User: The target is dihydroneopterin aldolase from Acetobacteraceae.

Target sequence: MSHLPDAARGLRRVFVRRLAVNARLGAYPEEEVAPQRVLIDLDLLAQDDSAPHGVGADDLARVVDYAAMADVARRIALGGHVRLAETLAERIACALLAADARVVSARVTVEKPDIIADVAGVGVTVERLRR

Starting binder: NRIDIEAIAEQLESGGEDAEAAIEVVELMGKNVRKAYKKEKDPDLKKRFLKALKKYGLEGVVQ

Structure prediction before any mutation:
């Protein structure tokens, strides 16, 4: 298989950075009793059939709606207490793949910026591929 | 958005955390899910999807 850039393969990257949510997340005692600030990054690799052939039509239906993807992530993060950051990240990744069939890879980062003093943040990144 | 109804059906059938993810998509994006269901031409997939929705009381989204 020859190496080809994303556009030649009919692919585009779509992202959401630092989606901030006050979420009930974690297993520490202080996490069990109150929400905390959580930052979510989404990095989606999506099919775009026009990409090998030029700029393509300036049409919203052609592309993955990143606002809708952010809404999916926000709703899941606010959907109740989750103990593991991994669980939250995996739920979001699965949901993003289901939300738009053009998404071939969903990489999700869940970060707790405030839970450890003197650390800028801790978290996990998961990635799921369309089977 | 182009909802992947086969992926949703598989997630709902799996239960657990996969089903939780799928339920949120169906509830949040119900209009898009209904549109995808109506456009689906494979009658077996439509039947499977409807059965999976019924398991969670979500069939009203597409009816």
């Amino acid at each position: 298989m020859s190496h080809l850039p994303d556009a030649a393969r009919g692919l585009r990257r779509v992202f959401v950075r630092r989606l901030a949510v006050n979420a009930r997340l974690g297993a520490y005692p202080e996490e069990e009793v109150a929400p905390q600030r959580v930052l979510i990054d989404l990095d989606l690799l999506a099919q775009d059939d026009s990409a090998p052939h030029g700029v393509g039509a300036d049409d919203l239906a052609r592309v993955v709606d990143y606002a809708a993807m952010a809404d999916v992530a926000r709703r899941i993060a606010l959907g109740g207490h989750v103990r593991l950051a991994e669980t939250l990240a995996e739920r979001i990744a699965c949901a993003l793949l289901a939300a738009d069939a053009r998404v071939v890879s969903a990489r999700v980062t869940v970060e707790k910026p405030d839970i450890i003093a003197d650390v800028a943040g801790v978290g996990v990144t998961v990635e799921r591929l369309r089977r | 958005n182009r909802i992947d109804i086969e992926a949703i059906a598989e997630q709902l059938e799996s239960g657990g955390e996969d089903a939780e993810a799928a339920i949120e998509v169906v509830e949040l994006m119900g209009k898009n899910v209904r549109k995808a269901y109506k456009k689906e031409k494979d009658p077996d997939l439509k039947k499977r999807f409807l059965k999976a929705l019924k398991k969670y009381g979500l069939e009203g989204v597409v009816q």

Reply: All structures and outcomes here are computed predictions, not measurements, and real binding may differ.

User: Comment on whether I3F+D18L in the binder favours or disfavours binding to the target.

Reply: It is predicted to disfavour binding, so the starting design remains the baseline. Binder I3, in the opening loop, rests against target A99, while binder D18, in helix 2, only grazes target C94. The variant cannot be placed reliably on the target, so its contacts offer no explanation.

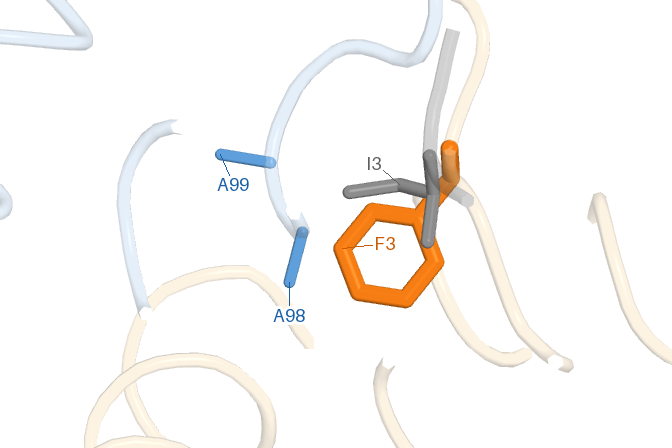
I3F beside target A98 and A99, with the old side chain gray, the new one orange and target residues blue. The close-ups each come from a single predicted structure, whose polar contacts are dashed; a bond that most other predictions lack is treated as absent in the text.

User: So if I introduce D18K+A21R, does binding go down?

Reply: Yes, predicted binding drops sharply, and the baseline stays. Binder A21 in helix 2 nestles against target R91 and A95. The variant has no dependable placement, but adding positive charges near target R91 may cause repulsion, and arginine may not fit where alanine sits.

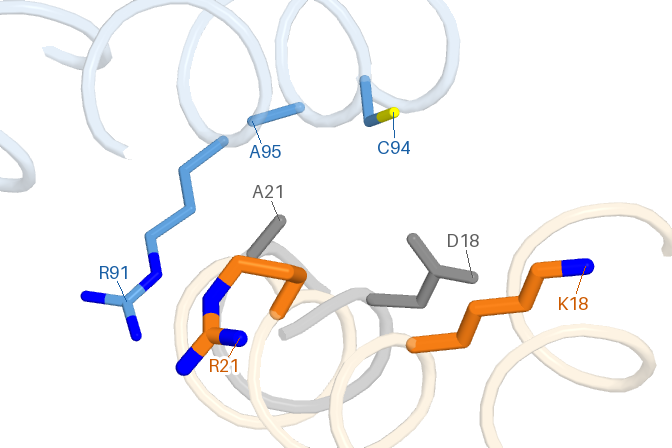
D18K+A21R with target R91, C94 and A95.

User: Can you tell me whether E20N+M29V improves or worsens binding?

Reply: It worsens predicted binding, so neither edit is kept. Binder E20 in helix 2 lies against target R91, which the shorter, neutral asparagine hardly reaches. Binder M29, in the loop after that helix, touches target A99, whereas valine finds no lasting contact. Lost reach could matter at either position.

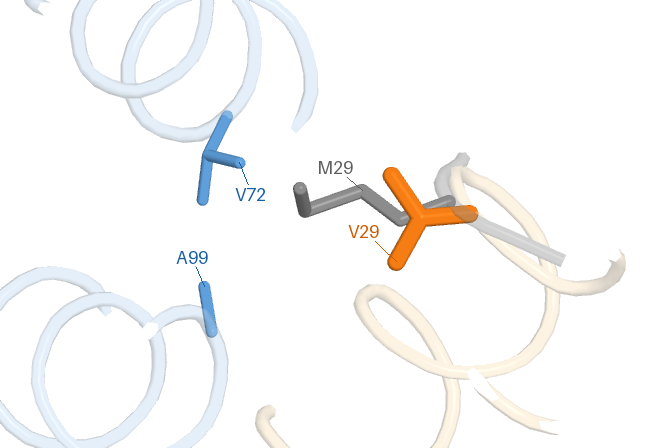
M29V with target V72 and A99.

User: Does D4L+E17W confer improved recognition of the target?

Reply: No, modelled recognition worsens greatly, and the baseline stands. Binder D4 in the opening loop makes a backbone hydrogen bond with target A98 and a salt bridge with target R130. Binder E17 in helix 2 pairs with target R91. Hydrophobic replacements cannot form those salt bridges, which may be why no reliable binding arrangement emerges.

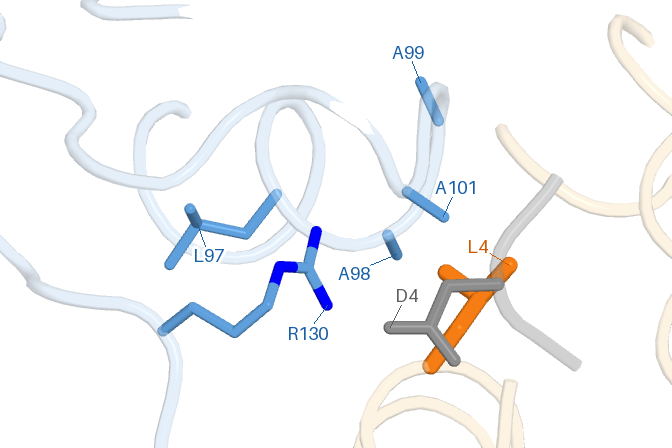
D4L with target A98, A101 and R130.

User: Comment on whether A7L+E17D favours or disfavours binding.

Reply: It strongly favours predicted binding, and both edits enter the baseline. In binder helix 1, A7 touches only target A98, while leucine also reaches target L97, plausibly burying more hydrophobic surface. Binder D17 gives up target T87 but lies against target R91 and keeps the salt bridge. This round does not separate the two contributions.

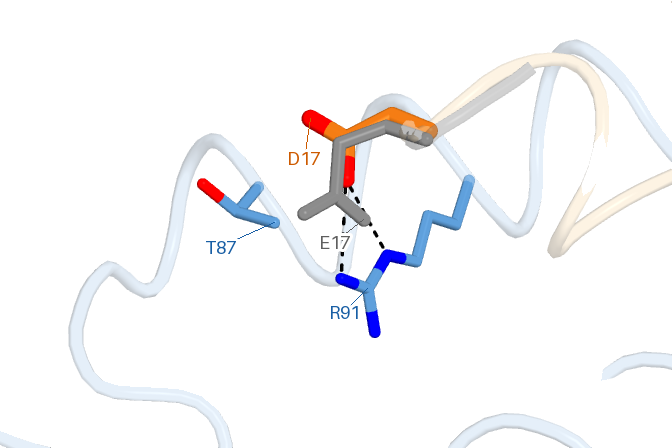
E17D with target T87 and R91.

User: So if I introduce E24Y+L28D, does binding go down?

Reply: Yes, it is expected to drop, so both helix 2 edits are discarded. Binder Y24 loses glutamate's salt bridge to target R75 but hydrogen bonds to the backbone of target G79. Binder D28 picks up a bridge to that arginine while losing leucine's contacts with target D71 and V72. The new polar contacts, and gains elsewhere, apparently do not offset the cost.

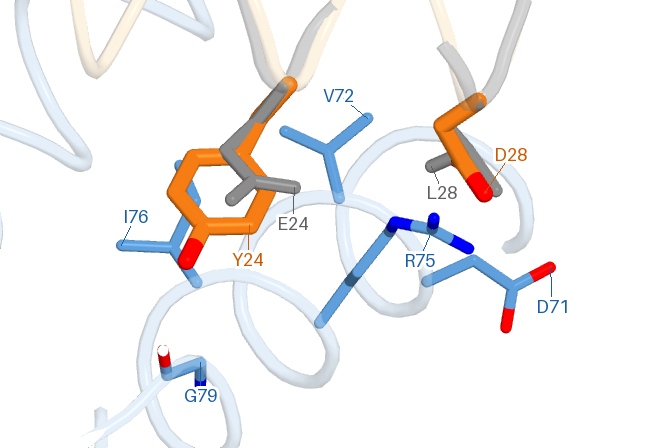
E24Y+L28D with target D71, V72, R75, I76 and G79.

User: Can you tell me whether D4I+Q11I improves or worsens binding?

Reply: It worsens predicted binding severely, leaving the baseline unchanged. Binder D4 pairs with target R130, and binder Q11 in helix 1 hydrogen bonds to the backbone of target C94. Isoleucine side chains can do neither. That is a plausible cause, although the variant's position on the target is uncertain.

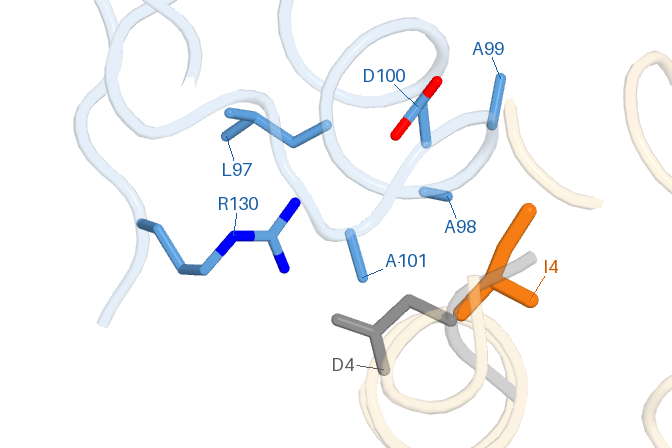
D4I laid onto the baseline's pose, with target A98, A101 and R130.

User: Does R2N+E24A confer improved recognition?

Reply: Yes, predicted recognition improves, and this becomes the baseline. In the opening loop, binder R2 sits near the similarly charged target R102. Asparagine removes that likely repulsion and keeps the backbone hydrogen bond with target A101, though one to target A61 goes. Binder A24 still touches target I76 but loses the salt bridge to target R75. Either edit could supply the gain.

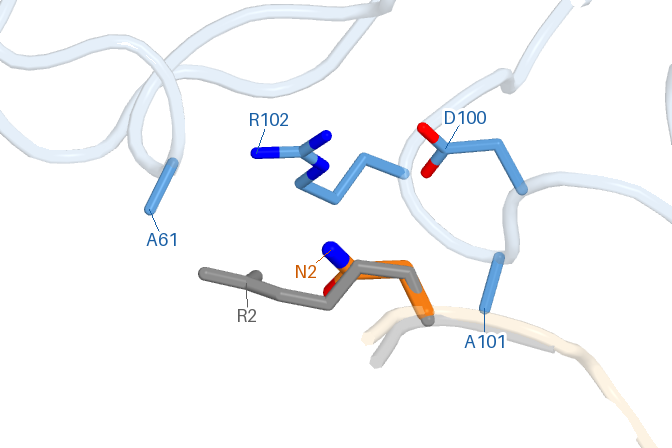
R2N with target A61, D100, A101 and R102.

User: Comment on whether I3M+D17T favours or disfavours binding.

Reply: It disfavours binding in the prediction, so the baseline holds. Binder M3 meets target A99 as isoleucine does. Binder T17 merely brushes target T87 and R91, without aspartate's salt bridge. The lost charge pair is the visible suspect, though methionine may contribute.

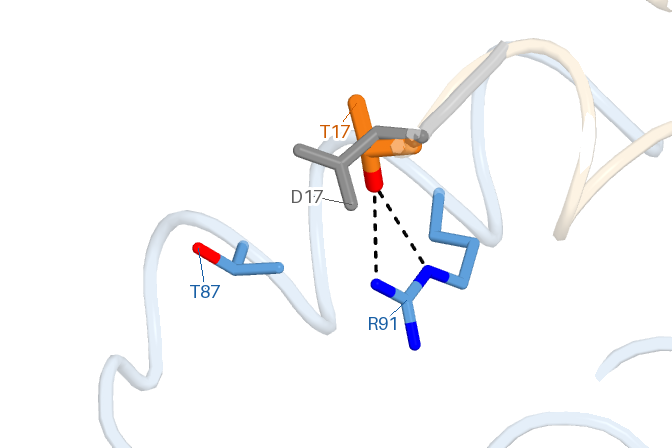
D17T with target T87 and R91.

User: So if I introduce I3V+L7Y, does binding go down?

Reply: Yes, computed binding falls steeply, and neither edit stays. The smaller binder V3 only skims target A98 and A99. Binder Y7 still meets target L97 and A98, but binder Q11 loses its hydrogen bond to target C94, and binder E20 trades packing against target R91 for a salt bridge. Shrinking one side chain while enlarging another may shift how the binder sits.

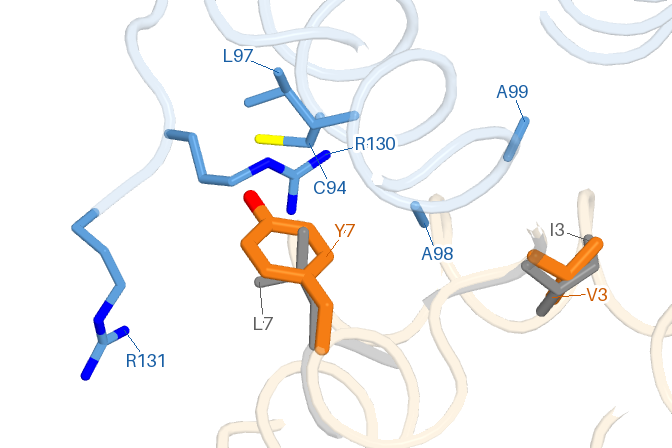
I3V+L7Y with target C94, L97, A98 and A99.

User: Can you tell me whether N2I+E27K improves or worsens binding?

Reply: It is predicted to worsen it, so the baseline is retained. Binder I2 keeps the backbone bond with target A101 but loses touch with target D100. In helix 2, binder E27 forms a salt bridge with target R75. Lysine instead lays a positive side chain against that arginine, probably a poorer match.

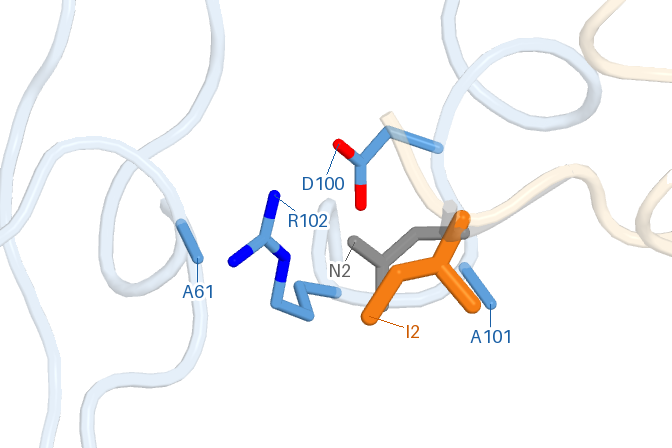
N2I with target D100, A101 and R102.

User: Does D17E+E20A confer improved recognition?

Reply: No, modelled recognition is about the same, and the edits are not adopted. Binder E17 preserves the salt bridge to target R91 and reaches target T87, while binder A20 still touches that arginine. Unless the edits cancel out, either acid seems to serve at position 17, and the charge at 20 looks dispensable.

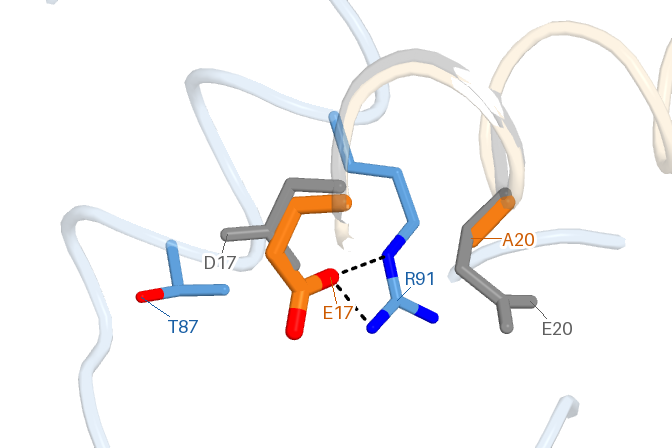
D17E+E20A with target T87 and R91.

User: Comment on whether D18Y+L28A favours or disfavours binding.

Reply: It favours predicted binding, and both edits join the baseline. Binder Y18 settles against target C94, which aspartate scarcely reaches. Binder A28 keeps target V72 and lets go of target D71. Meanwhile, binder A24 and E27 gain packing against target R75, and binder M29 against target V72. The ring may fill a gap, and alanine may let helix 2 sit closer, but neither effect is isolated.

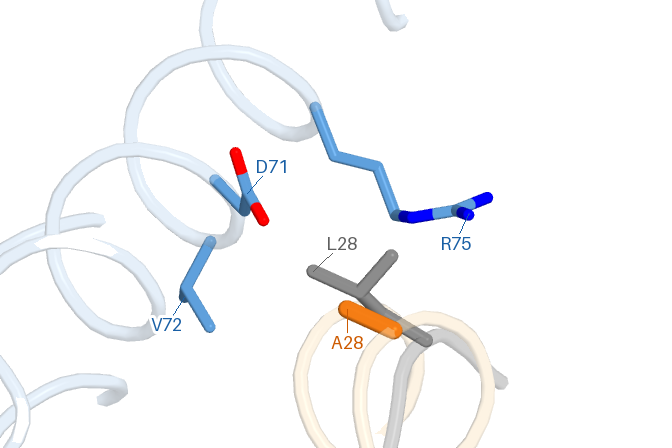
L28A with target D71, V72 and R75.

User: So if I introduce I3Y+E10D, does binding go down?

Reply: Yes, it drops in the prediction, and the baseline stays. Binder Y3 still touches target A99, and binder D10 in helix 1 pairs with target R131, where glutamate has no stable contact. Other contacts appear too, but binder Q11 loses its bond to target C94, and binder N2 and D17 lose packing against target R102 and R91, respectively. These mixed changes do not clearly explain the result.

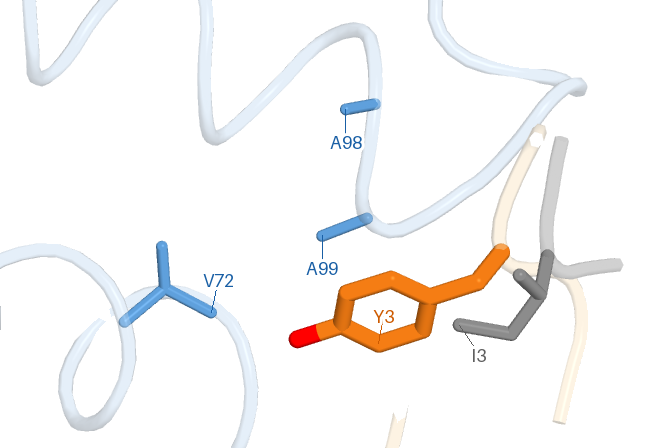
I3Y with target V72, A98 and A99.

User: Can you tell me whether N2W+D4I improves or worsens binding?

Reply: It greatly worsens expected binding, so both edits are dropped. Binder W2 retains asparagine's contacts. Binder I4 keeps the backbone bond with target A98 but loses packing there and the salt bridge to target R130. Binder L7 also leaves target L97, and binder M29 leaves target A99, suggesting that changes in this loop loosen the wider interface.

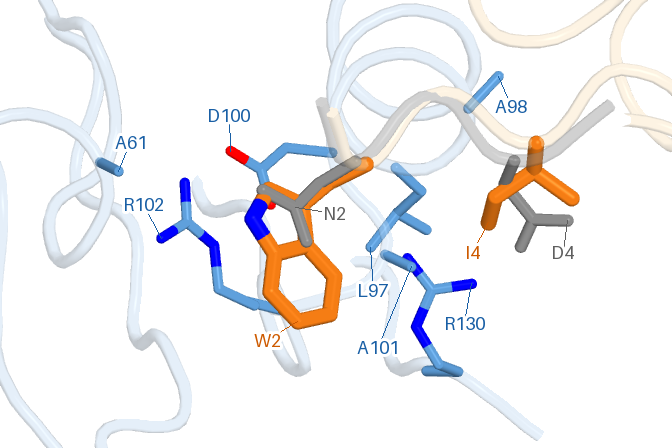
N2W+D4I with target A98, D100, A101, R102 and R130.

User: Does D4N+Y18F confer improved recognition?

Reply: No, predicted recognition worsens, and the baseline stands. Binder F18 meets target C94 as tyrosine does. Binder N4 preserves aspartate's backbone bond and packing but lacks the salt bridge to target R130. Since the shape hardly changes, this points to the charge, though tyrosine's missing hydroxyl could also count.

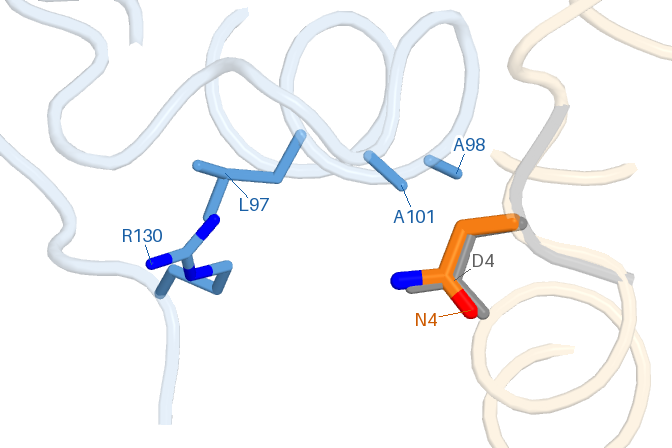
D4N with target L97, A98, A101 and R130.

User: Comment on whether L7K+V25L favours or disfavours binding.

Reply: It strongly disfavours modelled binding, so neither edit is kept. Binder K7 still touches target L97 and A98 but brings a positive charge near target R130. In helix 2, binder V25 sits against target A95 and A99, whereas leucine meets target A98 and A99. Binder A24, E27 and M29 all lose some packing. Repulsion and crowding could both contribute.

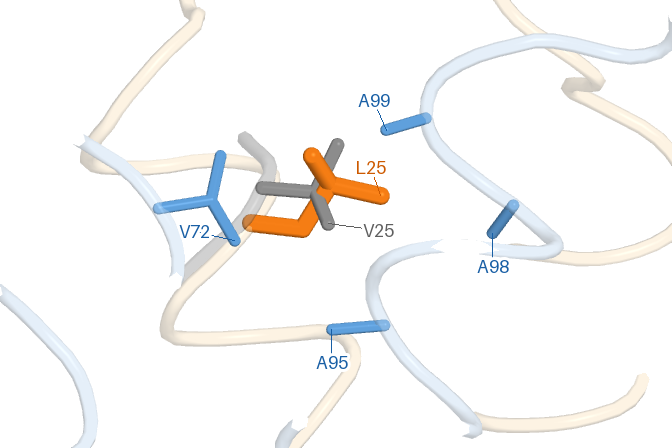
V25L with target V72, A95, A98 and A99.

User: Which design is best overall, and what does this target want from a binder?

Reply: The best carries R2N+A7L+E17D+D18Y+E24A+L28A. It is predicted to bind far better than the start, with a confidently modelled interface.

Final binder: NNIDIELIAEQLESGGDYAEAAIAVVEAMGKNVRKAYKKEKDPDLKKRFLKALKKYGLEGVVQ

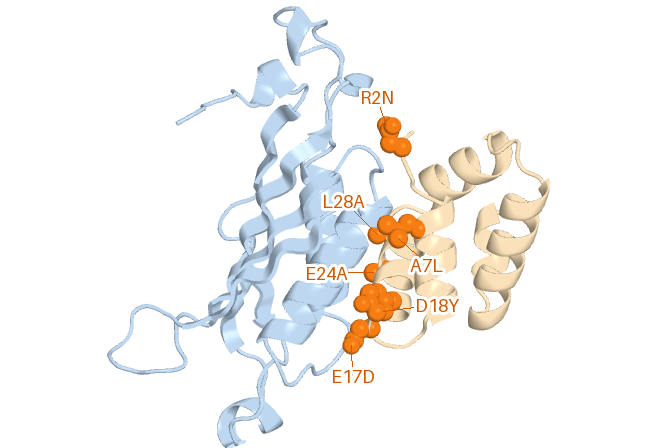
The final complex, with the target pale blue, the binder pale orange and side chains that differ from the start as orange spheres.

The predictions favour a close hydrophobic fit along the target helix bearing C94, A95, L97, A98 and A99, with acids meeting the surrounding arginines. Because the edits come in pairs, individual preferences are inferences.

On the binder, that fit calls for aliphatic I3 and L7, an aromatic at 18, compact A21 and V25, and the long M29. Alanines suffice at binder 24 and 28, facing target V72, R75 and I76. Acids are favoured at binder 4, 17 and 27, opposite target R130, R91 and R75, respectively, with the most consistent support for D4. Binder N2 and D4 fasten the loop through backbone hydrogen bonds to target A101 and A98, while binder Q11 needs a polar side chain to bond with the backbone of target C94.

The predictions argue against removing those acids, placing positive charges at binder 2, 7, 21 or 27 near target arginines, swapping out binder I3, or enlarging binder L7, A21 or V25.